# Fitting a nanobody to an exposed helical surface

A surface that mixes oily and charged side chains poses two chemical problems at once. A binder must cover the nonpolar groups closely enough to displace water, while giving nearby charges either a partner or access to solvent. The site considered here, on a winged helix-turn-helix domain-containing protein from Microbacteriaceae, placed aromatic and aliphatic residues beside aspartates and arginines.

Target sequence: MHDAISGTSRLITLRFLLENPGSTRTQLVEGSGLTPSTARIVLRELEELGYVEADVTGDRNGRPVHYAARRDVLTDDLTAFVAWMLR

Starting nanobody sequence: QVQLVESGGRLVQTGGSLRLSCAASGDIKKLVGEGWFRQAPGKEREFVAAIFNIRGRIYYADSVAGRFTISRDNAKNTVALQMNSLKPEDTAIYYCAAFSRKGGSQYHDYWGQGTQVTVSS

Structure prediction before any mutation:
Amino acid sequence: MHDAISGTSRLITLRFLLENPGSTRTQLVEGSGLTPSTARIVLRELEELGYVEADVTGDRNGRPVHYAARRDVLTDDLTAFVAWMLR
Amino acid sequence: QVQLVESGGRLVQTGGSLRLSCAASGDIKKLVGEGWFRQAPGKEREFVAAIFNIRGRIYYADSVAGRFTISRDNAKNTVALQMNSLKPEDTAIYYCAAFSRKGGSQYHDYWGQGTQVTVSS
């Protein structure tokens, strides 16, 4: 696997989900211009990092997963990082 | 737990270049930021450069901007600091540092043991 997720792809995904909470991966692809493979990887990475939450873990009987961005986590992390950096 | 190990510190002449490296291991997937700080004898530890991981945004102290470059190799879990145009005032112990969420709006930082950089006239 050589799909290195760029900061642009992560930011595109986060912005889309902040504006369209509860979107599926297909809706993200259709709305953002990311490829399906990039969207899959970015969503997994953002979920592992805590910036995106899913309504279920993985697909169940083919039912799509709905995603939302965690604005509170994003804001808290940035604020804490700036305070840490300026010490 | 996160472990950080610096390498590359040594004696160089004014105007010289040096590359520091920091290997990170342990629970490193959730790091919020990574960077470098330095401490000269008798002075407070000061910020040098850092990366805010989710955005890949890089920050530099004014004293090193244009001369130092921070970079990250995600495959090797290393953060490097390329230091060019070195000056005697860059003499310090350089610390690799990482910043992590602990949960519940709690954060924790991790520090390496430091690597000595000495810039001679």

Residues were numbered sequentially along each chain, without an antibody numbering scheme. All structures and binding effects here were computed, and only experiments could confirm them.

At the start, the binder's framework and its CDR2 and CDR3 loops covered target Phe81, Trp84 and Met85. CDR2 also reached target Arg10, Leu11 and Tyr51, while binder Arg101 and Tyr107 made polar contacts with target Asp77. Each step altered the binder and was compared with the best design so far.

## Around the target's Asp77 and Trp84

Step 1 changed valine 32 to proline, which was predicted to be strongly deleterious. Both side chains rested against target Asp77, but binder Asp109 lost its hydrogen bond and packing with target Trp84, despite small gains elsewhere. Proline restricts the backbone and lacks an amide hydrogen, so it may have distorted CDR1 and its neighbors.

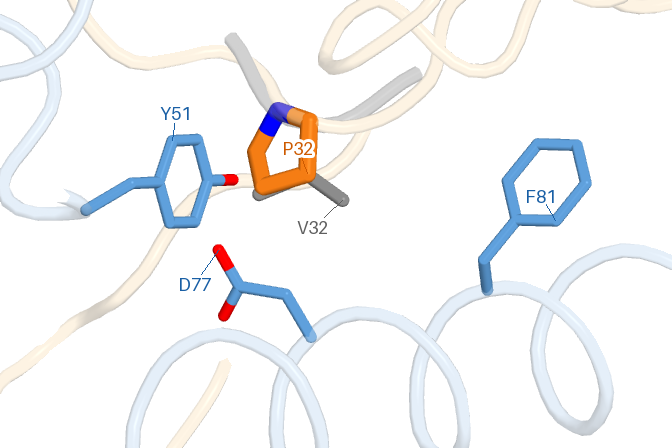
Valine 32 to proline near target Tyr51, Asp77 and Phe81, with the old side chain gray, the new one orange and target residues blue. These views use one predicted model apiece and draw its polar contacts as dashes; the text goes by what most predictions agree on, which may be fewer bonds.

In step 2, glycine 33 to alanine was predicted to be deleterious. Glycine had only grazed target Phe81 and Trp84, whereas the added methyl group pressed against both. Binder Asp109 again parted from Trp84, suggesting that the apparent gap was space the target's rings needed.

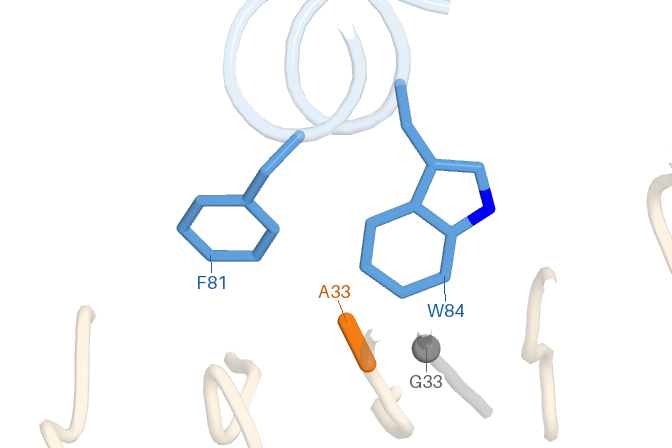
Glycine 33 to alanine beside target Phe81 and Trp84.

Step 3 combined lysine 30 to leucine, isoleucine 51 to leucine, isoleucine 54 to glutamine and tyrosine 107 to lysine, with a strongly deleterious predicted effect. Binder positions 30 and 51 remained marginal, and Gln54 reached target Leu14 and Leu74 as well as Tyr51. Lys107 gave up the tyrosine's hydrogen bonds to target Asp76 and Asp77 and its packing against Ala80, while binder Arg55 came near the like charge of target Arg71. Losing the tyrosine was a plausible cost, though no substitution was isolated.

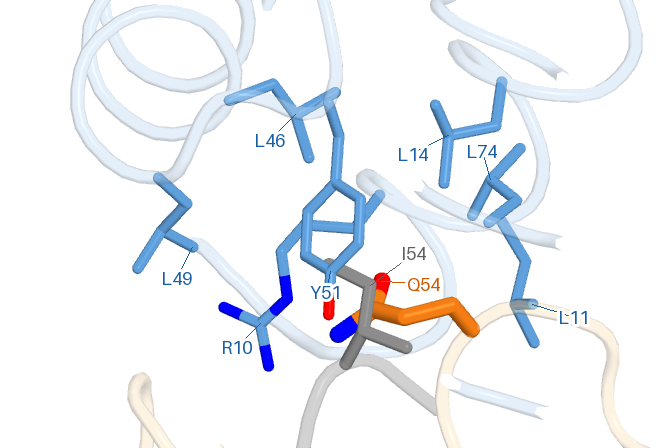
Isoleucine 54 to glutamine among target Arg10, Leu14, Tyr51 and Leu74.

A strongly deleterious effect was predicted for step 4, aspartate 109 to tryptophan. The new ring lay against target Trp84 and Arg87, but the aspartate's hydrogen bond to Trp84 was gone. Tryptophan may have been too bulky here, or the negative charge may have been useful near Arg87.

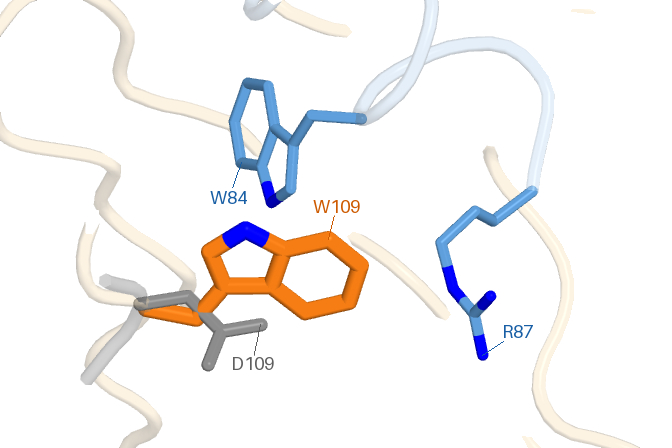
Aspartate 109 to tryptophan beside target Trp84 and Arg87.

## Along CDR2 and the target's aromatic patch

Isoleucine 54 to leucine, in step 5, was predicted to be neutral. Leucine kept the contact with target Tyr51, added Arg10 and Leu14, and made a backbone hydrogen bond to Arg10. These additions brought no advantage, so the two isomers apparently suited the site similarly.

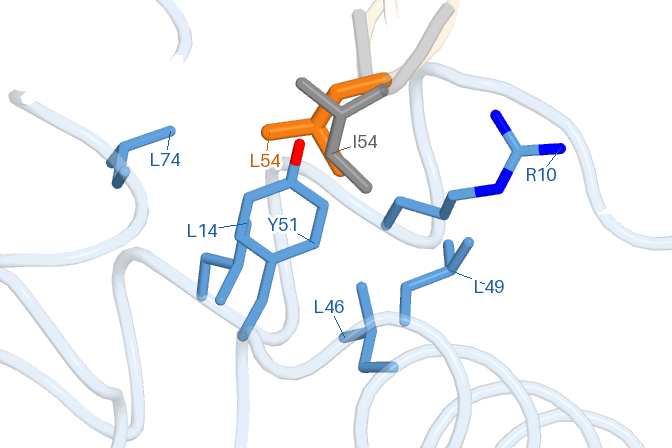
Isoleucine 54 to leucine near target Arg10, Leu14 and Tyr51.

Step 6 brought together glycine 33 to alanine, alanine 50 to leucine, isoleucine 51 to alanine and aspartate 109 to glycine, and was predicted to be strongly deleterious. The binder could not be placed reliably, so its new contacts were unknown. Crowding near target Phe81 was one possibility, since Ala33 had already been unfavorable alone and Leu50 added further bulk.

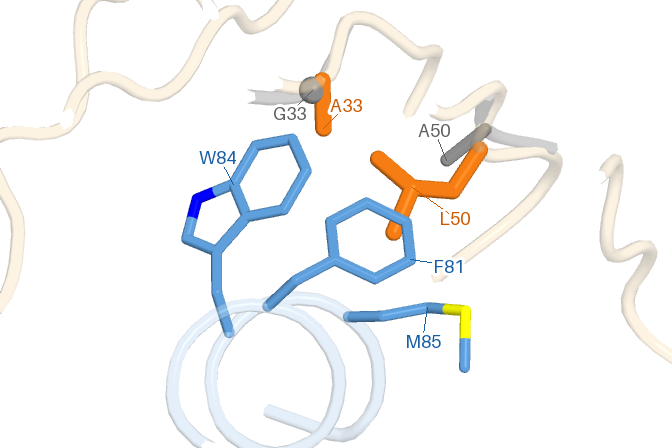
Alanine 50 to leucine and glycine 33 to alanine, overlaid on the earlier design's pose, near target Phe81, Trp84 and Met85.

In step 7, arginine 55 to serine was predicted to be beneficial. Serine preserved the contact with target Leu11, and binder Ile54 gained one with target Arg10. Removing a long, positive side chain near that arginine may have eased repulsion or crowding. This variant became the best design so far.

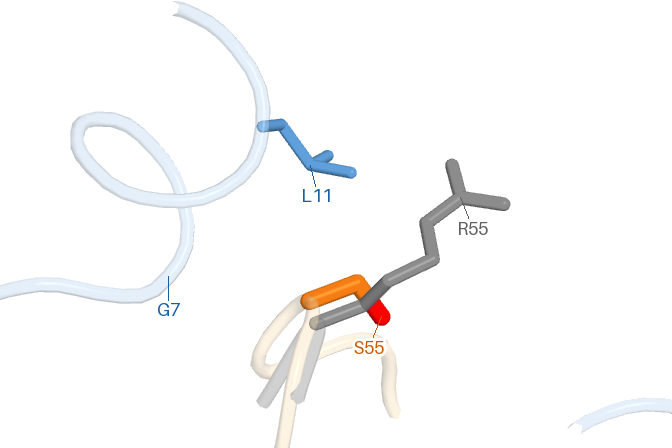
Arginine 55 to serine beside target Gly7 and Leu11.

The prediction for step 8, tyrosine 59 to histidine, was neutral. The smaller ring still covered target Phe81 and Met85. Binder Asp109 lost its hydrogen bond to target Trp84 without evident penalty, which suggested that this bond alone was dispensable. Tyrosine was retained.

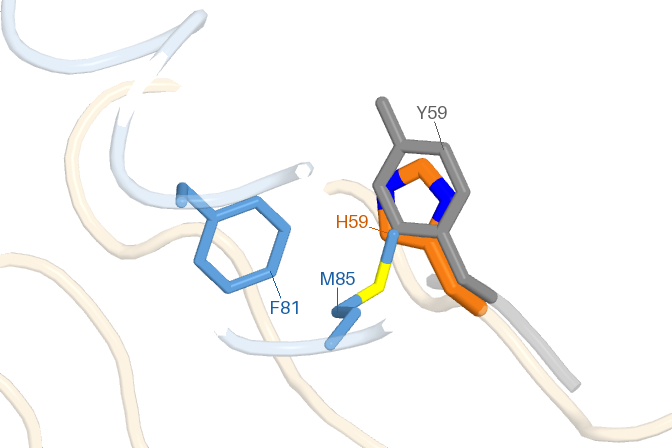
Tyrosine 59 to histidine against target Phe81 and Met85.

Step 9, glycine 33 to methionine, was predicted to be strongly deleterious. Like alanine, methionine made contact with target Phe81 and Trp84 while binder Asp109 lost hold of Trp84 entirely. A larger penalty for a larger side chain fitted the idea that there was little room here.

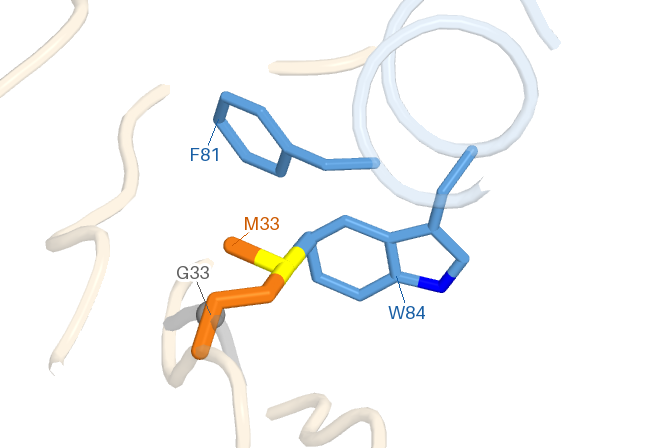
Glycine 33 to methionine beside target Phe81 and Trp84.

Step 10 joined alanine 50 to methionine, phenylalanine 52 to leucine, tyrosine 59 to arginine and tyrosine 107 to histidine, a set predicted to be deleterious. Met50 reached target Trp84 as well as Phe81, but Leu52 lost target Asp77, and Arg59 let go of Phe81 and Met85. His107 still hydrogen-bonded to Asp77, without the tyrosine's bonds to the target backbone. Any of these changes could have contributed.

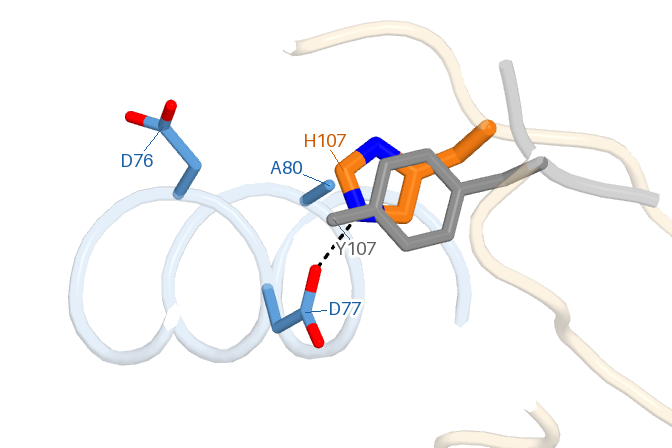
Tyrosine 107 to histidine near target Asp76, Asp77 and Ala80.

## Between the target's Arg10 and Phe81

Step 11 combined phenylalanine 52 to tyrosine, isoleucine 54 to valine, isoleucine 58 to threonine and phenylalanine 99 to leucine, and was predicted to be beneficial. Tyr52 kept target Leu78 and Phe81 but lost Asp77. Val54 held target Arg10 and Tyr51 while giving up Leu14 and Leu46, which isoleucine had reached in the preceding best design. Leu99 still met target Ala80, Phe81 and Trp84, and position 58 stayed clear of the target.

Binder Ser105 and Tyr107 also gained contacts with target Asp76, while binder Asp109 lost its hydrogen bond. Smaller side chains may have let the surfaces settle together, but none could be credited individually. All four substitutions were carried forward.

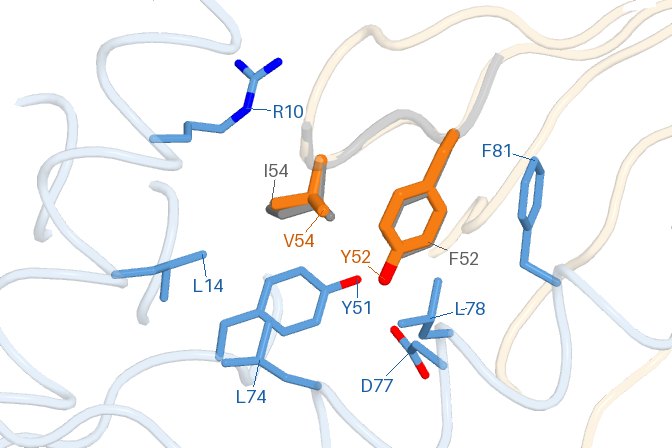
Isoleucine 54 to valine and phenylalanine 52 to tyrosine near target Arg10, Tyr51, Leu78 and Phe81.

For step 12, tyrosine 52 to valine, the predicted effect was deleterious. Valine touched target Phe81 but no longer Leu78, and binder Ala50, Val54 and Tyr107 also lost contacts. A short, branched side chain probably could not span the surface that the ring had covered.

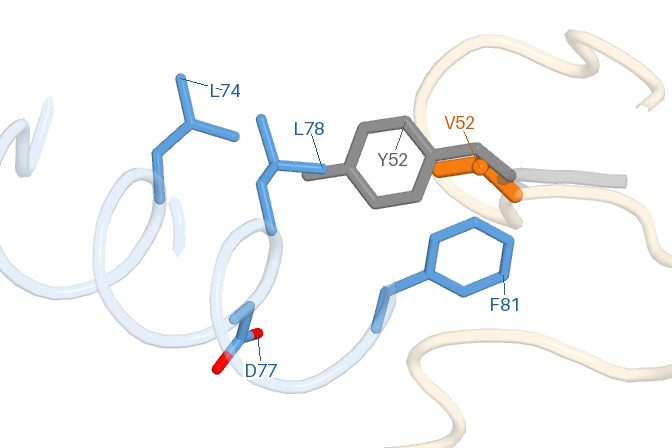
Tyrosine 52 to valine beside target Leu78 and Phe81.

Valine 54 to tryptophan, in step 13, was predicted to be deleterious. Tryptophan extended to target Leu11, Leu14 and Leu74, but binder Asn53 lost its backbone hydrogen bond to target Arg10, and binder Ser55 left Leu11. The large ring seemed to gain its contacts by displacing the rest of the loop.

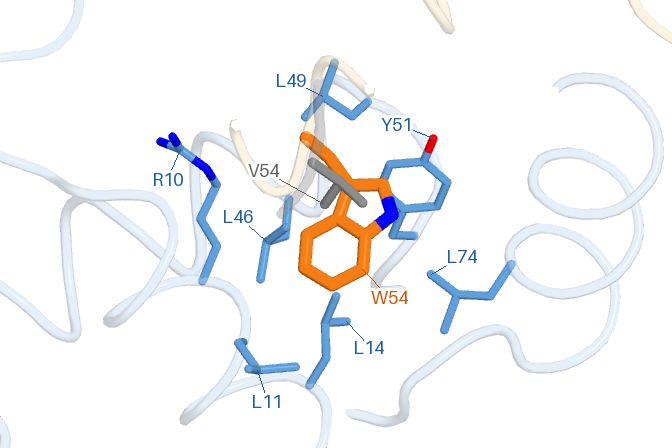
Valine 54 to tryptophan among target Arg10, Leu11, Leu14, Tyr51 and Leu74.

## CDR3 and the surface around the target's Met85

Step 14 changed serine 105 to glycine and was predicted to be neutral. The hydrogen bond to target Asp76 disappeared, with no contact replacing it. Such a bond may be worth little when water can serve either partner equally well.

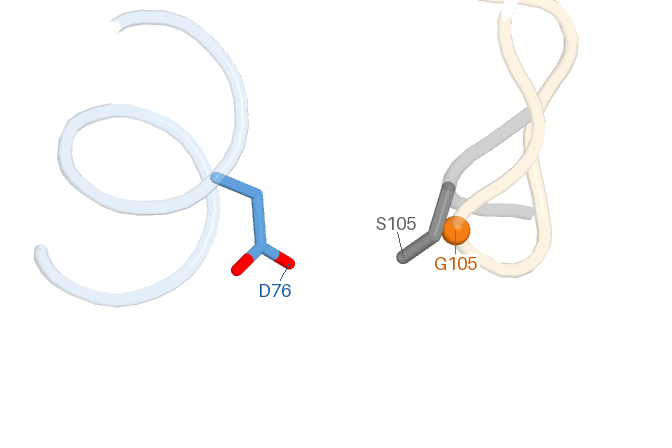
Serine 105 to glycine near target Asp76.

A neutral effect was predicted for alanine 97 to proline in step 15. Both small, nonpolar residues lay against target Trp84. Binder Asp109 regained its hydrogen bond to that ring while binder Ala50 lost contact with it, and the design retained alanine.

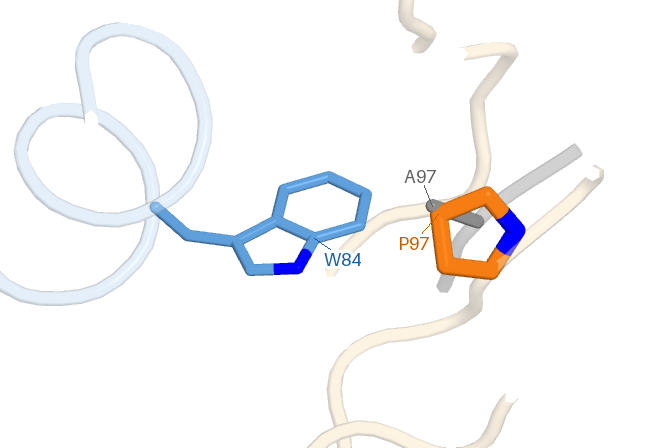
Alanine 97 to proline against target Trp84.

Step 16 repeated tyrosine 59 to histidine in the newer background, and the prediction was again neutral. Either ring covered target Phe81 and Met85, suggesting that a flat face mattered more than the hydroxyl group. Tyrosine stayed.

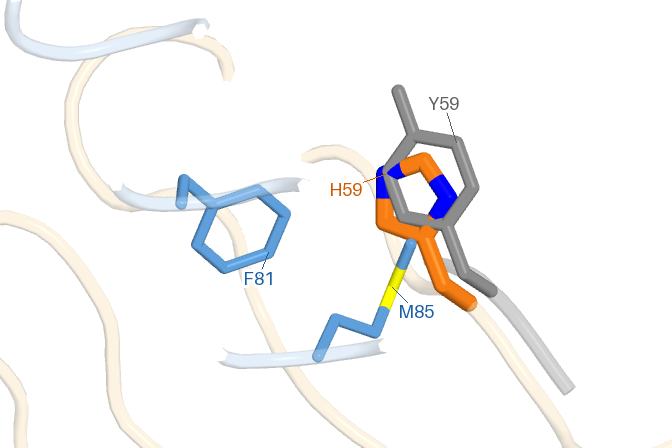
Tyrosine 59 to histidine beside target Phe81 and Met85.

In step 17, alanine 98 to tyrosine was predicted to be beneficial. Both residues only brushed target Trp84, and binder Ala50, Leu99 and Tyr107 each shed some contact. The contacts did not explain the gain, although tyrosine might have supported CDR3 from within the nanobody. This became the best design so far.

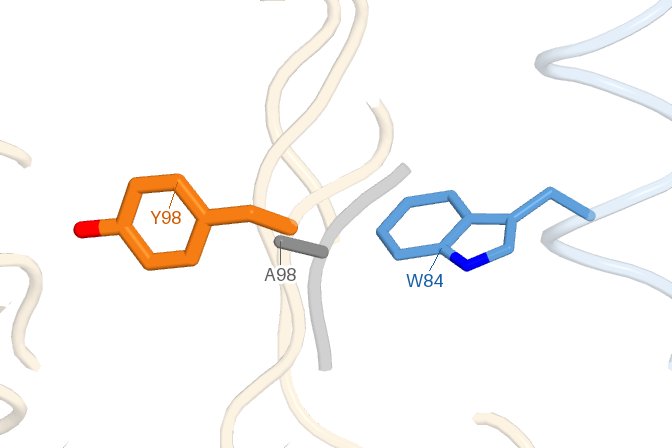
Alanine 98 to tyrosine near target Trp84.

Step 18, tyrosine 59 to methionine, was predicted to be strongly deleterious. Methionine did not hold target Phe81 and Met85, the binder moved to a different position, and its Asp109 left target Trp84. Since histidine had been tolerated, a rigid ring seemed to matter more than hydrophobicity alone.

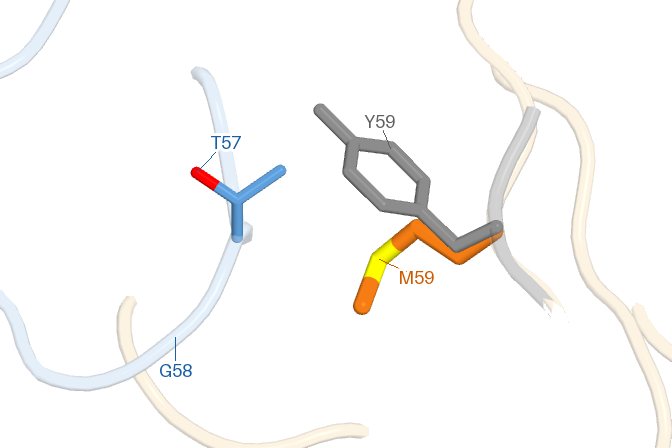
Tyrosine 59 to methionine, with the old binder overlaid on the new pose, near target Thr57 and Gly58.

## What this surface wants from a binder

The best design overall came from step 17. It carried Tyr52, Val54, Ser55, Thr58, Tyr98 and Leu99, and was predicted to be far better than the start, with a confidently modelled interface.

Final nanobody sequence: QVQLVESGGRLVQTGGSLRLSCAASGDIKKLVGEGWFRQAPGKEREFVAAIYNVSGRTYYADSVAGRFTISRDNAKNTVALQMNSLKPEDTAIYYCAYLSRKGGSQYHDYWGQGTQVTVSS

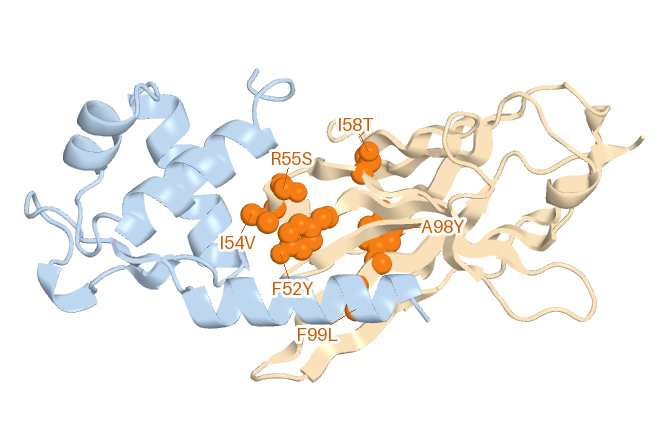
The final complex, with the target pale blue, the binder pale orange and side chains that differ from the start as orange spheres.

The predictions favored a close nonpolar cover for target Phe81, Trp84 and Met85, supplied by binder Phe37, Phe47, Ala50, Ala97 and Leu99, with aromatic rings at 52 and 59 and glycine at 33. Near target Arg10, Leu11 and Tyr51, they favored a modest aliphatic residue at binder position 54 and serine over arginine at 55. Binder Arg101 supplied a salt bridge and Tyr107 hydrogen bonds to target Asp77, although neither was tested alone. Tyrosine was preferred to alanine at binder position 98 for reasons that remained unclear.

The binder substitutions to avoid, according to the predictions, were proline at 32, added bulk at 33, tryptophan at 54 or 109, and loss of the ring at 52 or 59. Extra contact at one position was a poor trade when it cost neighboring residues their fit.